A protein surface that mixes aromatic and sulfur-containing side chains with charges and exposed backbone sets a binder two chemical tasks: to cover the nonpolar parts, and to replace the hydrogen bonds that polar groups lose when water leaves. Here that surface belonged to an MPN domain-containing protein from Rhodobacterales.

Target sequence, possibly one domain of the protein: MDRPDLHFTSEAGATVTVTAKAFATMAEFAGKRSQRETGGILIGHYSDDLTSARIETASDEPPDSRAGRTWFVRGQVGLAGILEQAWREGRYYLGEWHSHPGASPAPSGQDLSAIAKMARHPTFMCHRPILVIIGGNFPQRPLVSATLAGKTGLTTRLSSALYCDKDERLLR

Starting minibinder, 68 residues: MSEDFKVFKRKLKFYLANFSYRAEKGITPEEFEEIAEKIFFELFEKYGSFPKMEKEFREKLLEVLKKL

Here is the predicted structure of the unmutated complex.
Amino acid sequence: MDRPDLHFTSEAGATVTVTAKAFATMAEFAGKRSQRETGGILIGHYSDDLTSARIETASDEPPDSRAGRTWFVRGQVGLAGILEQAWREGRYYLGEWHSHPGASPAPSGQDLSAIAKMARHPTFMCHRPILVIIGGNFPQRPLVSATLAGKTGLTTRLSSALYCDKDERLLR
Amino acid sequence: MSEDFKVFKRKLKFYLANFSYRAEKGITPEEFEEIAEKIFFELFEKYGSFPKMEKEFREKLLEVLKKL
Repeated sequence: MDRPDLHFTSEAGATVTVTAKAFATMAEFAGKRSQRETGGILIGHYSDDLTSARIETASDEPPDSRAGRTWFVRGQVGLAGILEQAWREGRYYLGEWHSHPGASPAPSGQDLSAIAKMARHPTFMCHRPILVIIGGNFPQRPLVSATLAGKTGLTTRLSSALYCDKDERLLR
Repeated sequence: MSEDFKVFKRKLKFYLANFSYRAEKGITPEEFEEIAEKIFFELFEKYGSFPKMEKEFREKLLEVLKKL
């Protein structure tokens, strides 16, 4: 794979990196389901100062998930085991991903509302979940967005920090 | 409070994310934090430094939470 890591930045200078491996995994899963949305959870590491995140793994969709062409509701089956293994490896739940087959990776109002609602839920304990959406045509010409959510319900679309891929559509 | 504990408290917000499904099964974030802090102090007595105890902390926290 010659595809580089994808780098996104908040206004405060914090970064989110989607590794080439995690990106390829999302593209593979989305390519298997080109007629509907699919998705899962994101796993990786935080920097020591907790200002930056590196997304290293994207899960496949749980079997109890539901989806249509333009919507996705993530199930929970199997996630406890995945998160237990991540914990043993010193890795953390970082957020959510899903696909927009043949469409822009821009989050819809419903996507933003869903991640904001999840972030505000009293038993959901992730401080700042990341939403990654993979759009476009899988796996050859995918497009990617990243958005941060917080406990206040505020969402912030992240900007590309570096342009490391000669196919500039990946950074739009 | 030691600098190690301050660092631990900052990281605790991010540790909780892996255990969100257990909060839905009846453990609250407050109960999680109490369990994690108890383990921190027990191990800090032994090691004197969070970096030195972190591997054992991760194993023990998981063991305690799986029994709930």

Nothing was measured: the structures were predicted, and every effect on binding was a computed judgment of the modelled interface.

The first mutant combined F14L, A17F and Y21A, and predicted affinity fell. In binder helix 1, Leu14 traded the target's Leu50 and His127 for Tyr92, while Phe17 traded target Tyr93 for Met125. In the following loop, Ala21 lost the contact with target Ala80. Any of these losses could have mattered.

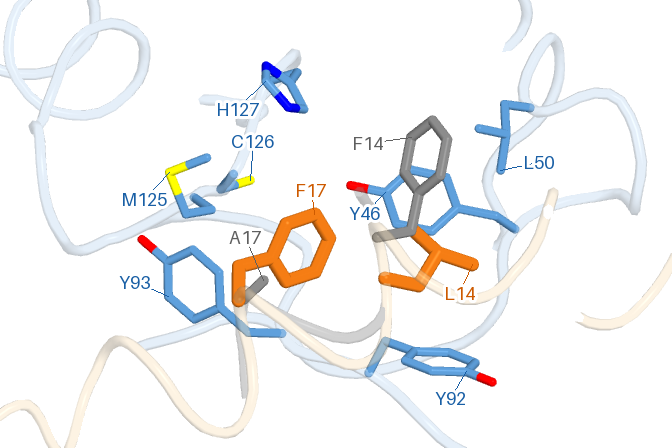
A17F and F14L near target Tyr46, Leu50 and Tyr93, with old side chains gray, new ones orange and target residues blue. Only one of the repeated predictions is pictured each time, with dashes for its possible hydrogen bonds; a bond that most other predictions lack is treated as absent in the text.

A23L with R58Y ranked far worse. In binder helix 3, Arg58 had lain against target Trp87 and hydrogen-bonded to target Tyr92, whereas the loop's Ala23 only grazed the surface. The mutant could not be placed reliably, and losing the arginine seemed the likelier cause.

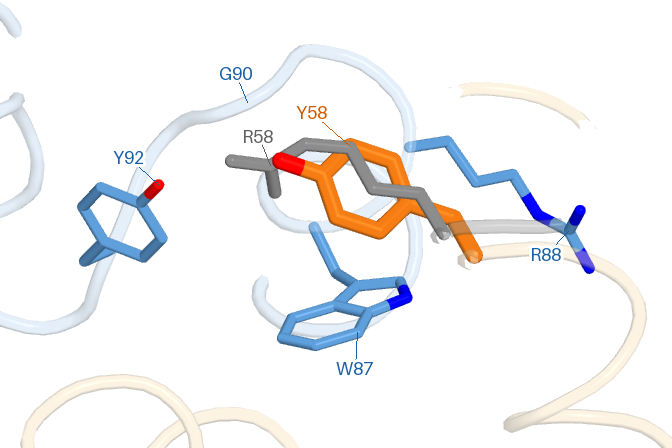
R58Y beside target Trp87, Arg88 and Tyr92.

Together, A17L, N18D and R58E were predicted to be strongly deleterious. No dependable complex emerged. The binder's Asn18 had hydrogen-bonded to the target backbone at Leu83, Arg91 and Tyr93. An amide both donates and accepts hydrogen bonds, but a carboxylate only accepts, so aspartate may have compounded the loss of Arg58.

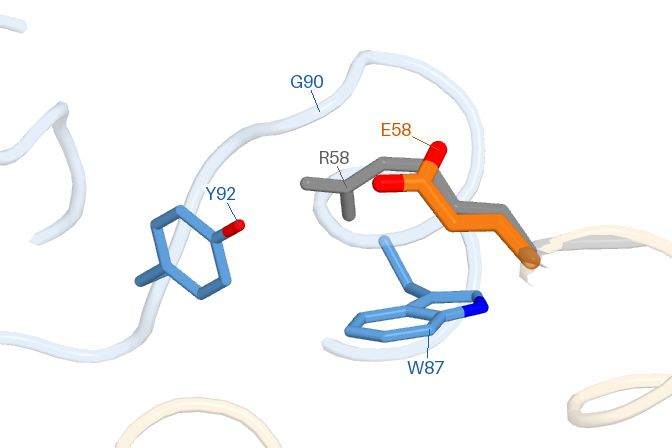
R58E, laid onto the earlier design's pose, beside target Trp87, Gly90 and Tyr92.

With N18R and L62F, predicted affinity fell sharply, and the binder's placement was again uncertain. Arginine was probably too long for the asparagine's backbone bonds, although phenylalanine might also have crowded target Glu84, Trp87 and Arg88, where binder Leu62 had rested.

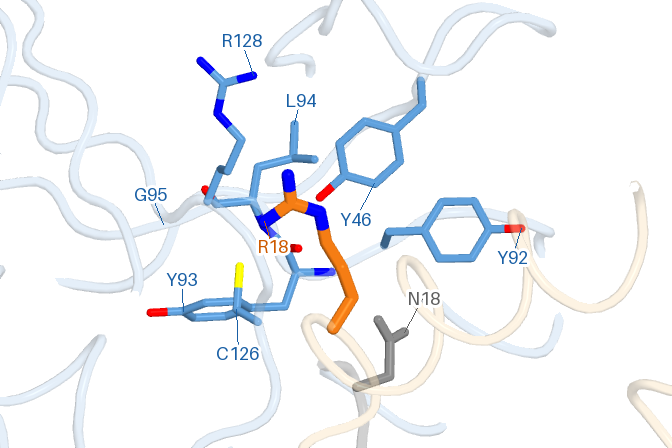
N18R, laid onto the earlier design's pose, near target Tyr46, Tyr92 and Tyr93.

S20Q ranked better and replaced the starting sequence as the working design. This loop position still touched target Phe124, but neighbouring binder Tyr21 gained a hydrogen bond to target Arg74 and packing against Gln76, and binder Asn18 reached target Trp87. The longer side chain may have helped indirectly, by settling the loop.

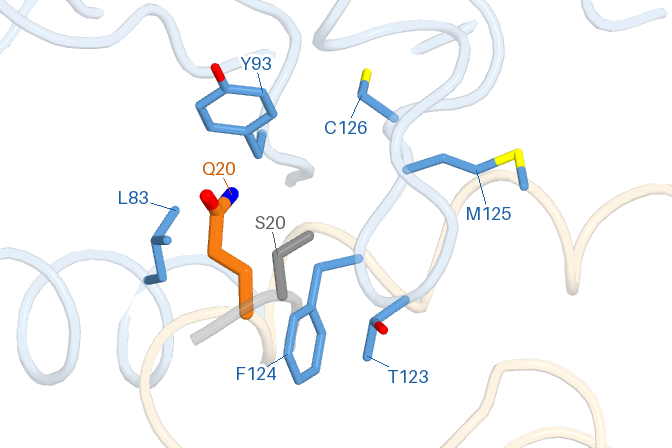
S20Q near target Tyr93, Phe124 and Met125.

G26N was predicted to be neutral and, like every neutral mutant, was not kept. The loop glycine had only brushed target Thr123, and asparagine found no lasting partner.

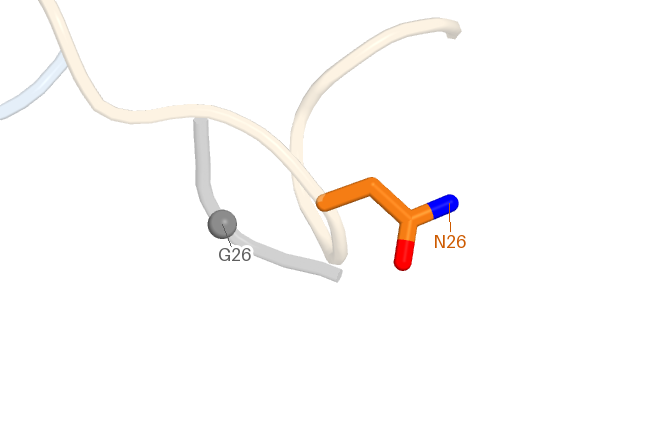
G26N, with the old binder laid onto the new pose and no target residue close enough to draw.

The pair F19L and P29L was expected to hurt. Binder Leu19 still met target Trp87, but binder Phe57 lost contact with that ring, and Leu29 in helix 2 gave up the proline's contact with target Thr123. Poorer coverage of the tryptophan was one plausible cost.

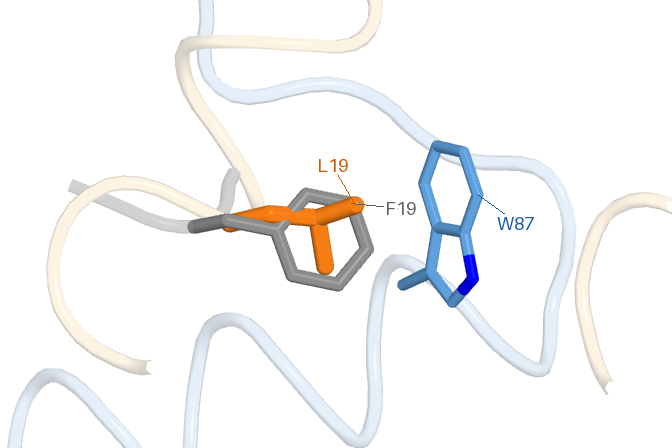
F19L beside target Trp87.

Y21W with R58V ranked far worse and yielded no trustworthy arrangement. Binder Tyr21 had bonded to target Arg74, and binder Arg58 to target Trp87 and Tyr92. Short, branched valine offered neither arginine's reach nor its side-chain donors, although the tryptophan's share remained unresolved.

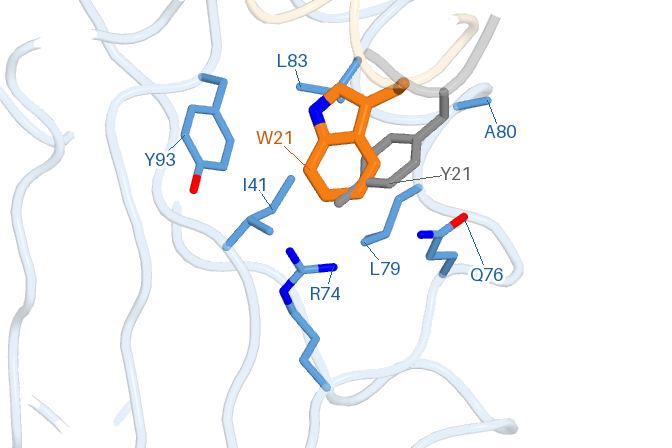
Y21W among target Arg74, Gln76, Leu79 and Leu83.

R10W, L16M and K66N left predicted affinity about level. In helix 1, Trp10 gained packing on target Leu50 and residue 16 moved from target Phe124 to Met125, while in helix 3, Asn66 lost the salt bridge to target Glu84. Gains and losses may have cancelled.

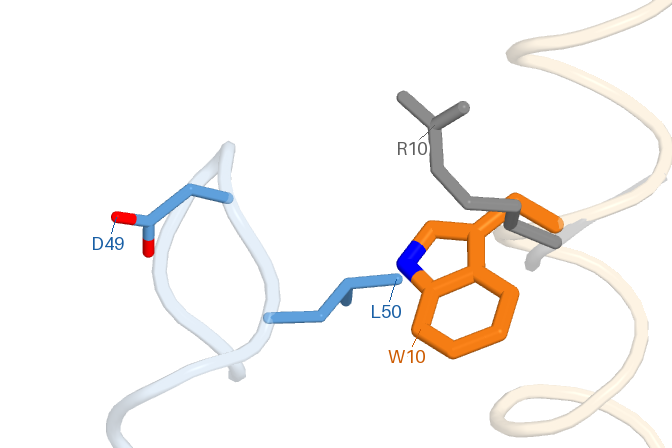
R10W beside target Asp49 and Leu50.

K13Y plus F14M ranked about the same. Binder Tyr13 rested on target His127 as lysine had, and Met14 kept target Tyr46 and Leu50 while exchanging His127 for Tyr92. A flexible thioether apparently could stand in for the ring.

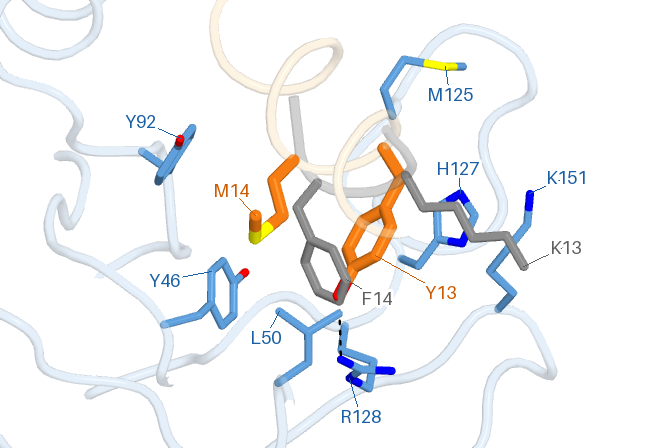
F14M and K13Y near target Tyr46, Leu50, Tyr92 and His127.

Predicted affinity fell steeply with F14R, R58A and E59D. Binder Arg14 retained packing, and Asp59 kept the salt bridge to target Arg88. Ala58 still contacted target Trp87 but lost the hydrogen bond to Tyr92 and the packing on Gly90, again casting suspicion on the removal of Arg58.

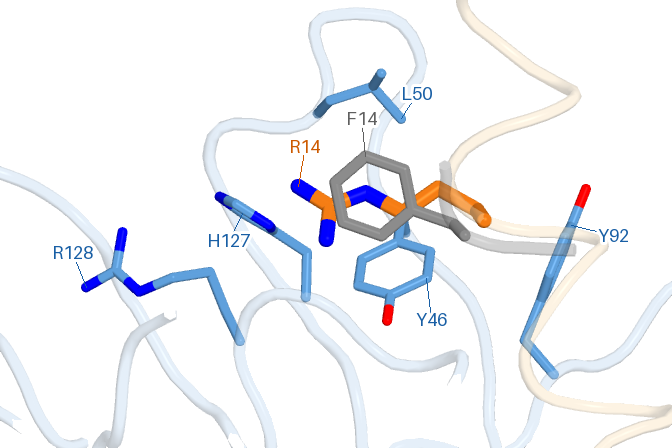
F14R near target Tyr46, Leu50 and Tyr92.

A23G with E59L was predicted to be neutral. The binder lost Ala23's contact with target Phe124 and Glu59's salt bridge to target Arg88, suggesting that neither was essential. Surface salt bridges often add little, because water already stabilizes both charges.

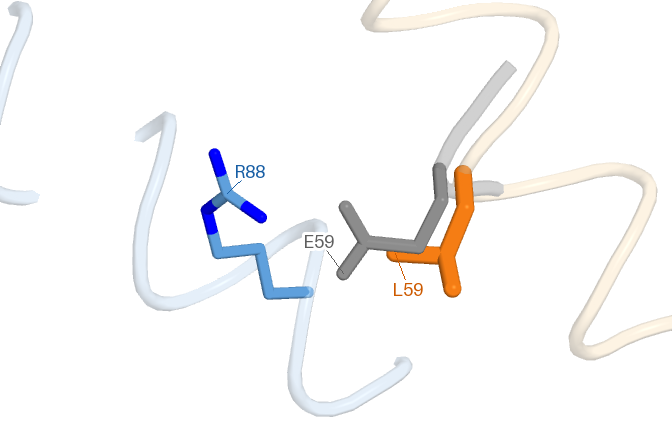
E59L beside target Arg88.

G26Y made no appreciable difference to the ranking. The new ring lay against target Thr123, but binder Arg22 lost its salt bridge to target Glu84, so the added contact may have been offset.

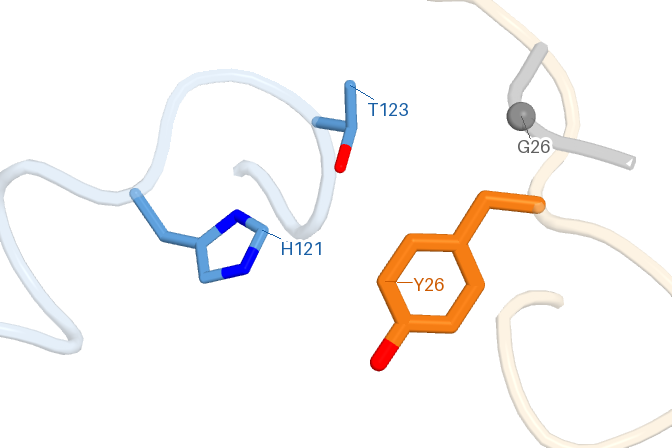
G26Y near target His121 and Thr123.

With F14Q and L16M, predicted affinity rose, and both joined the working design. Binder Gln14 packed against target Tyr46 and Tyr92 and hydrogen-bonded to the Tyr46 backbone, while binder Met16 and Ile27 met target Met125. An amide satisfying exposed backbone was a reasonable explanation, but neither mutation was tested alone.

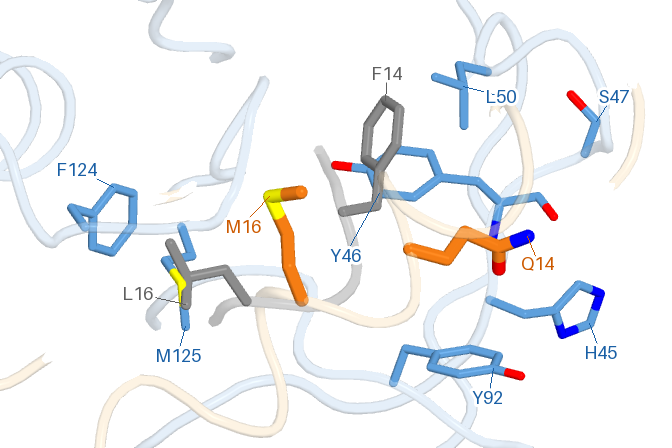
F14Q and L16M near target Tyr46, Tyr92, Phe124 and Met125.

A17Q with F19I was expected to hurt greatly. Binder Gln17 actually added hydrogen bonds to target Tyr46 and the Tyr93 backbone, but Ile19 left target Trp87 for Met125. The new bonds perhaps could not repay crowding at position 17 or the lost aromatic contact.

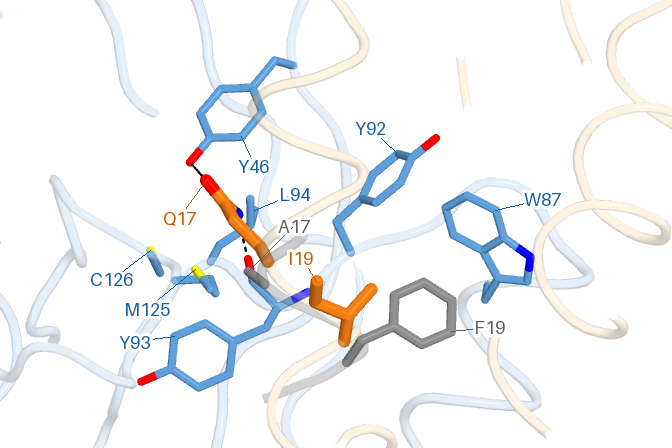
A17Q and F19I near target Tyr46, Trp87, Tyr93 and Met125.

The mutant carrying Q14M, Y21L and R22Y ranked level with the working design. It gave up hydrogen bonds to target Tyr46, Arg74 and Ala80, along with a salt bridge to Glu84. Compensation may have come from binder Met14 reaching target Leu50, Leu21 covering target Leu79, Ala80 and Leu83, and binder Glu24 bonding to target Gln76.

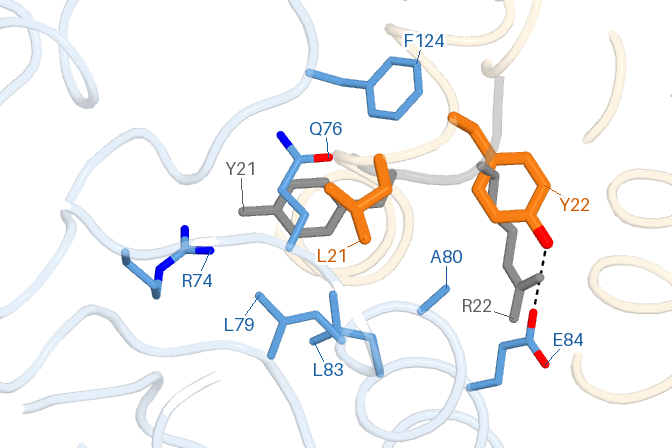
Y21L and R22Y near target Arg74, Leu79, Leu83 and Glu84.

Predicted affinity held steady with Y21W, L61V and K66E. Binder Trp21 lay against target Arg74, Leu83 and Tyr93, binder Val61 stayed on target Trp87, and Glu66 disengaged from target Glu84. Tolerance of tryptophan here suggested that R58V had driven the earlier fall, though the background differed.

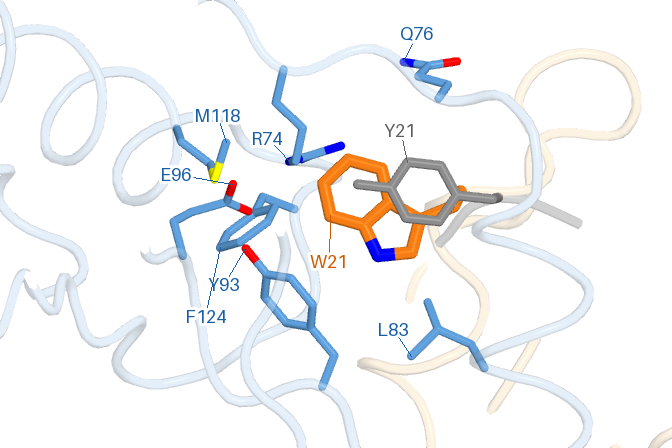
Y21W near target Arg74, Leu83 and Tyr93.

K13I, M16R and A17S were together predicted to be beneficial and were carried forward. Binder Ile13 spanned target Leu50 and His127, and Ser17 preserved alanine's packing on target Tyr93 and Cys126. Binder Arg16 both lay against target Met125 and hydrogen-bonded to its backbone, a double role suited to a long chain with a polar tip. The credit could not be divided.

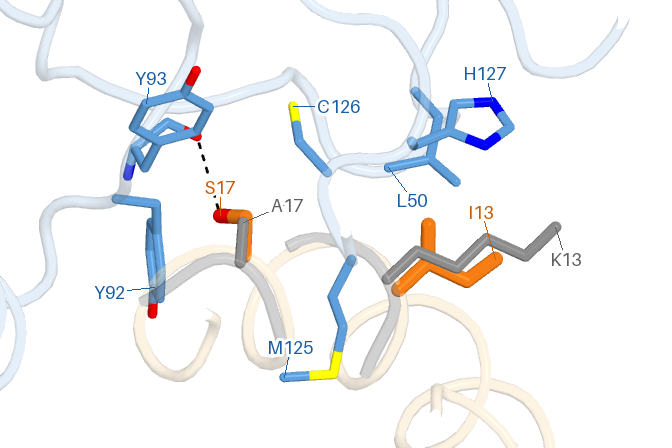
A17S and K13I near target Leu50, Tyr93, Cys126 and His127.

I27L, E31K and V64I were expected neither to help nor to hurt. Binder Leu27 covered target Met125 as isoleucine had, and binder positions 31 and 64 had no persistent target contact before or after.

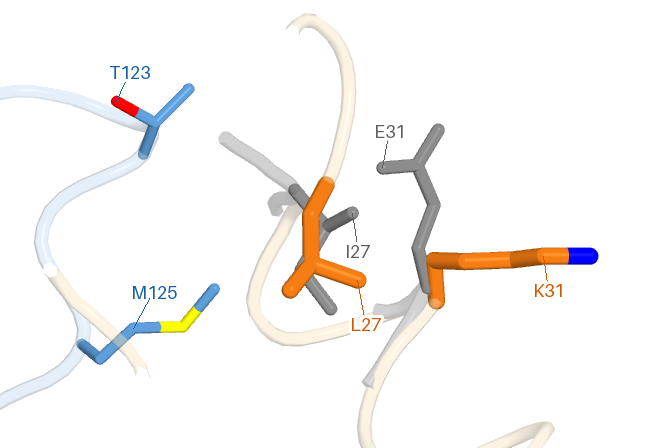
I27L and E31K, with target Thr123 and Met125.

The best design carried K13I, F14Q, L16R, A17S and S20Q. It ranked far better than the start, and its interface was predicted with confidence.

Final sequence: MSEDFKVFKRKLIQYRSNFQYRAEKGITPEEFEEIAEKIFFELFEKYGSFPKMEKEFREKLLEVLKKL

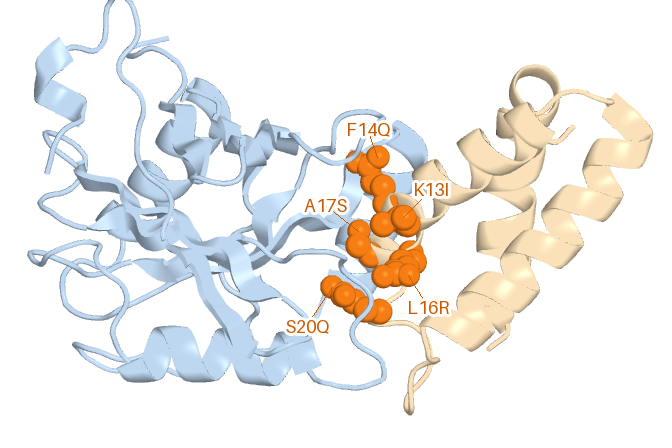
The final complex, with the target pale blue, the binder pale orange and side chains that differ from the start as orange spheres.

The predictions favored a binder that surrounded target Trp87, using Tyr15, Phe19, Arg58, Leu61 and Leu62, and that offered hydrogen bonds to the target's backbone. Binder Asn18 and Arg58 appeared to be the anchors, one a compact amide and the other a long donor: every mutant replacing either ranked far worse, though each carried other mutations too. Around them, the favored binder residues were a nonpolar Ile13, a small residue at 17, and Gln14, Arg16 and Gln20, each combining packing with a backbone hydrogen bond in the final model. Methionine was tolerated at 14, and tyrosine, leucine or tryptophan at 21, while the salt bridges from 22, 59 and 66 seemed dispensable. On the evidence of combined mutations, the predictions argued against enlarging residue 17, exchanging the ring at 19 for an aliphatic chain and, above all, replacing either anchor.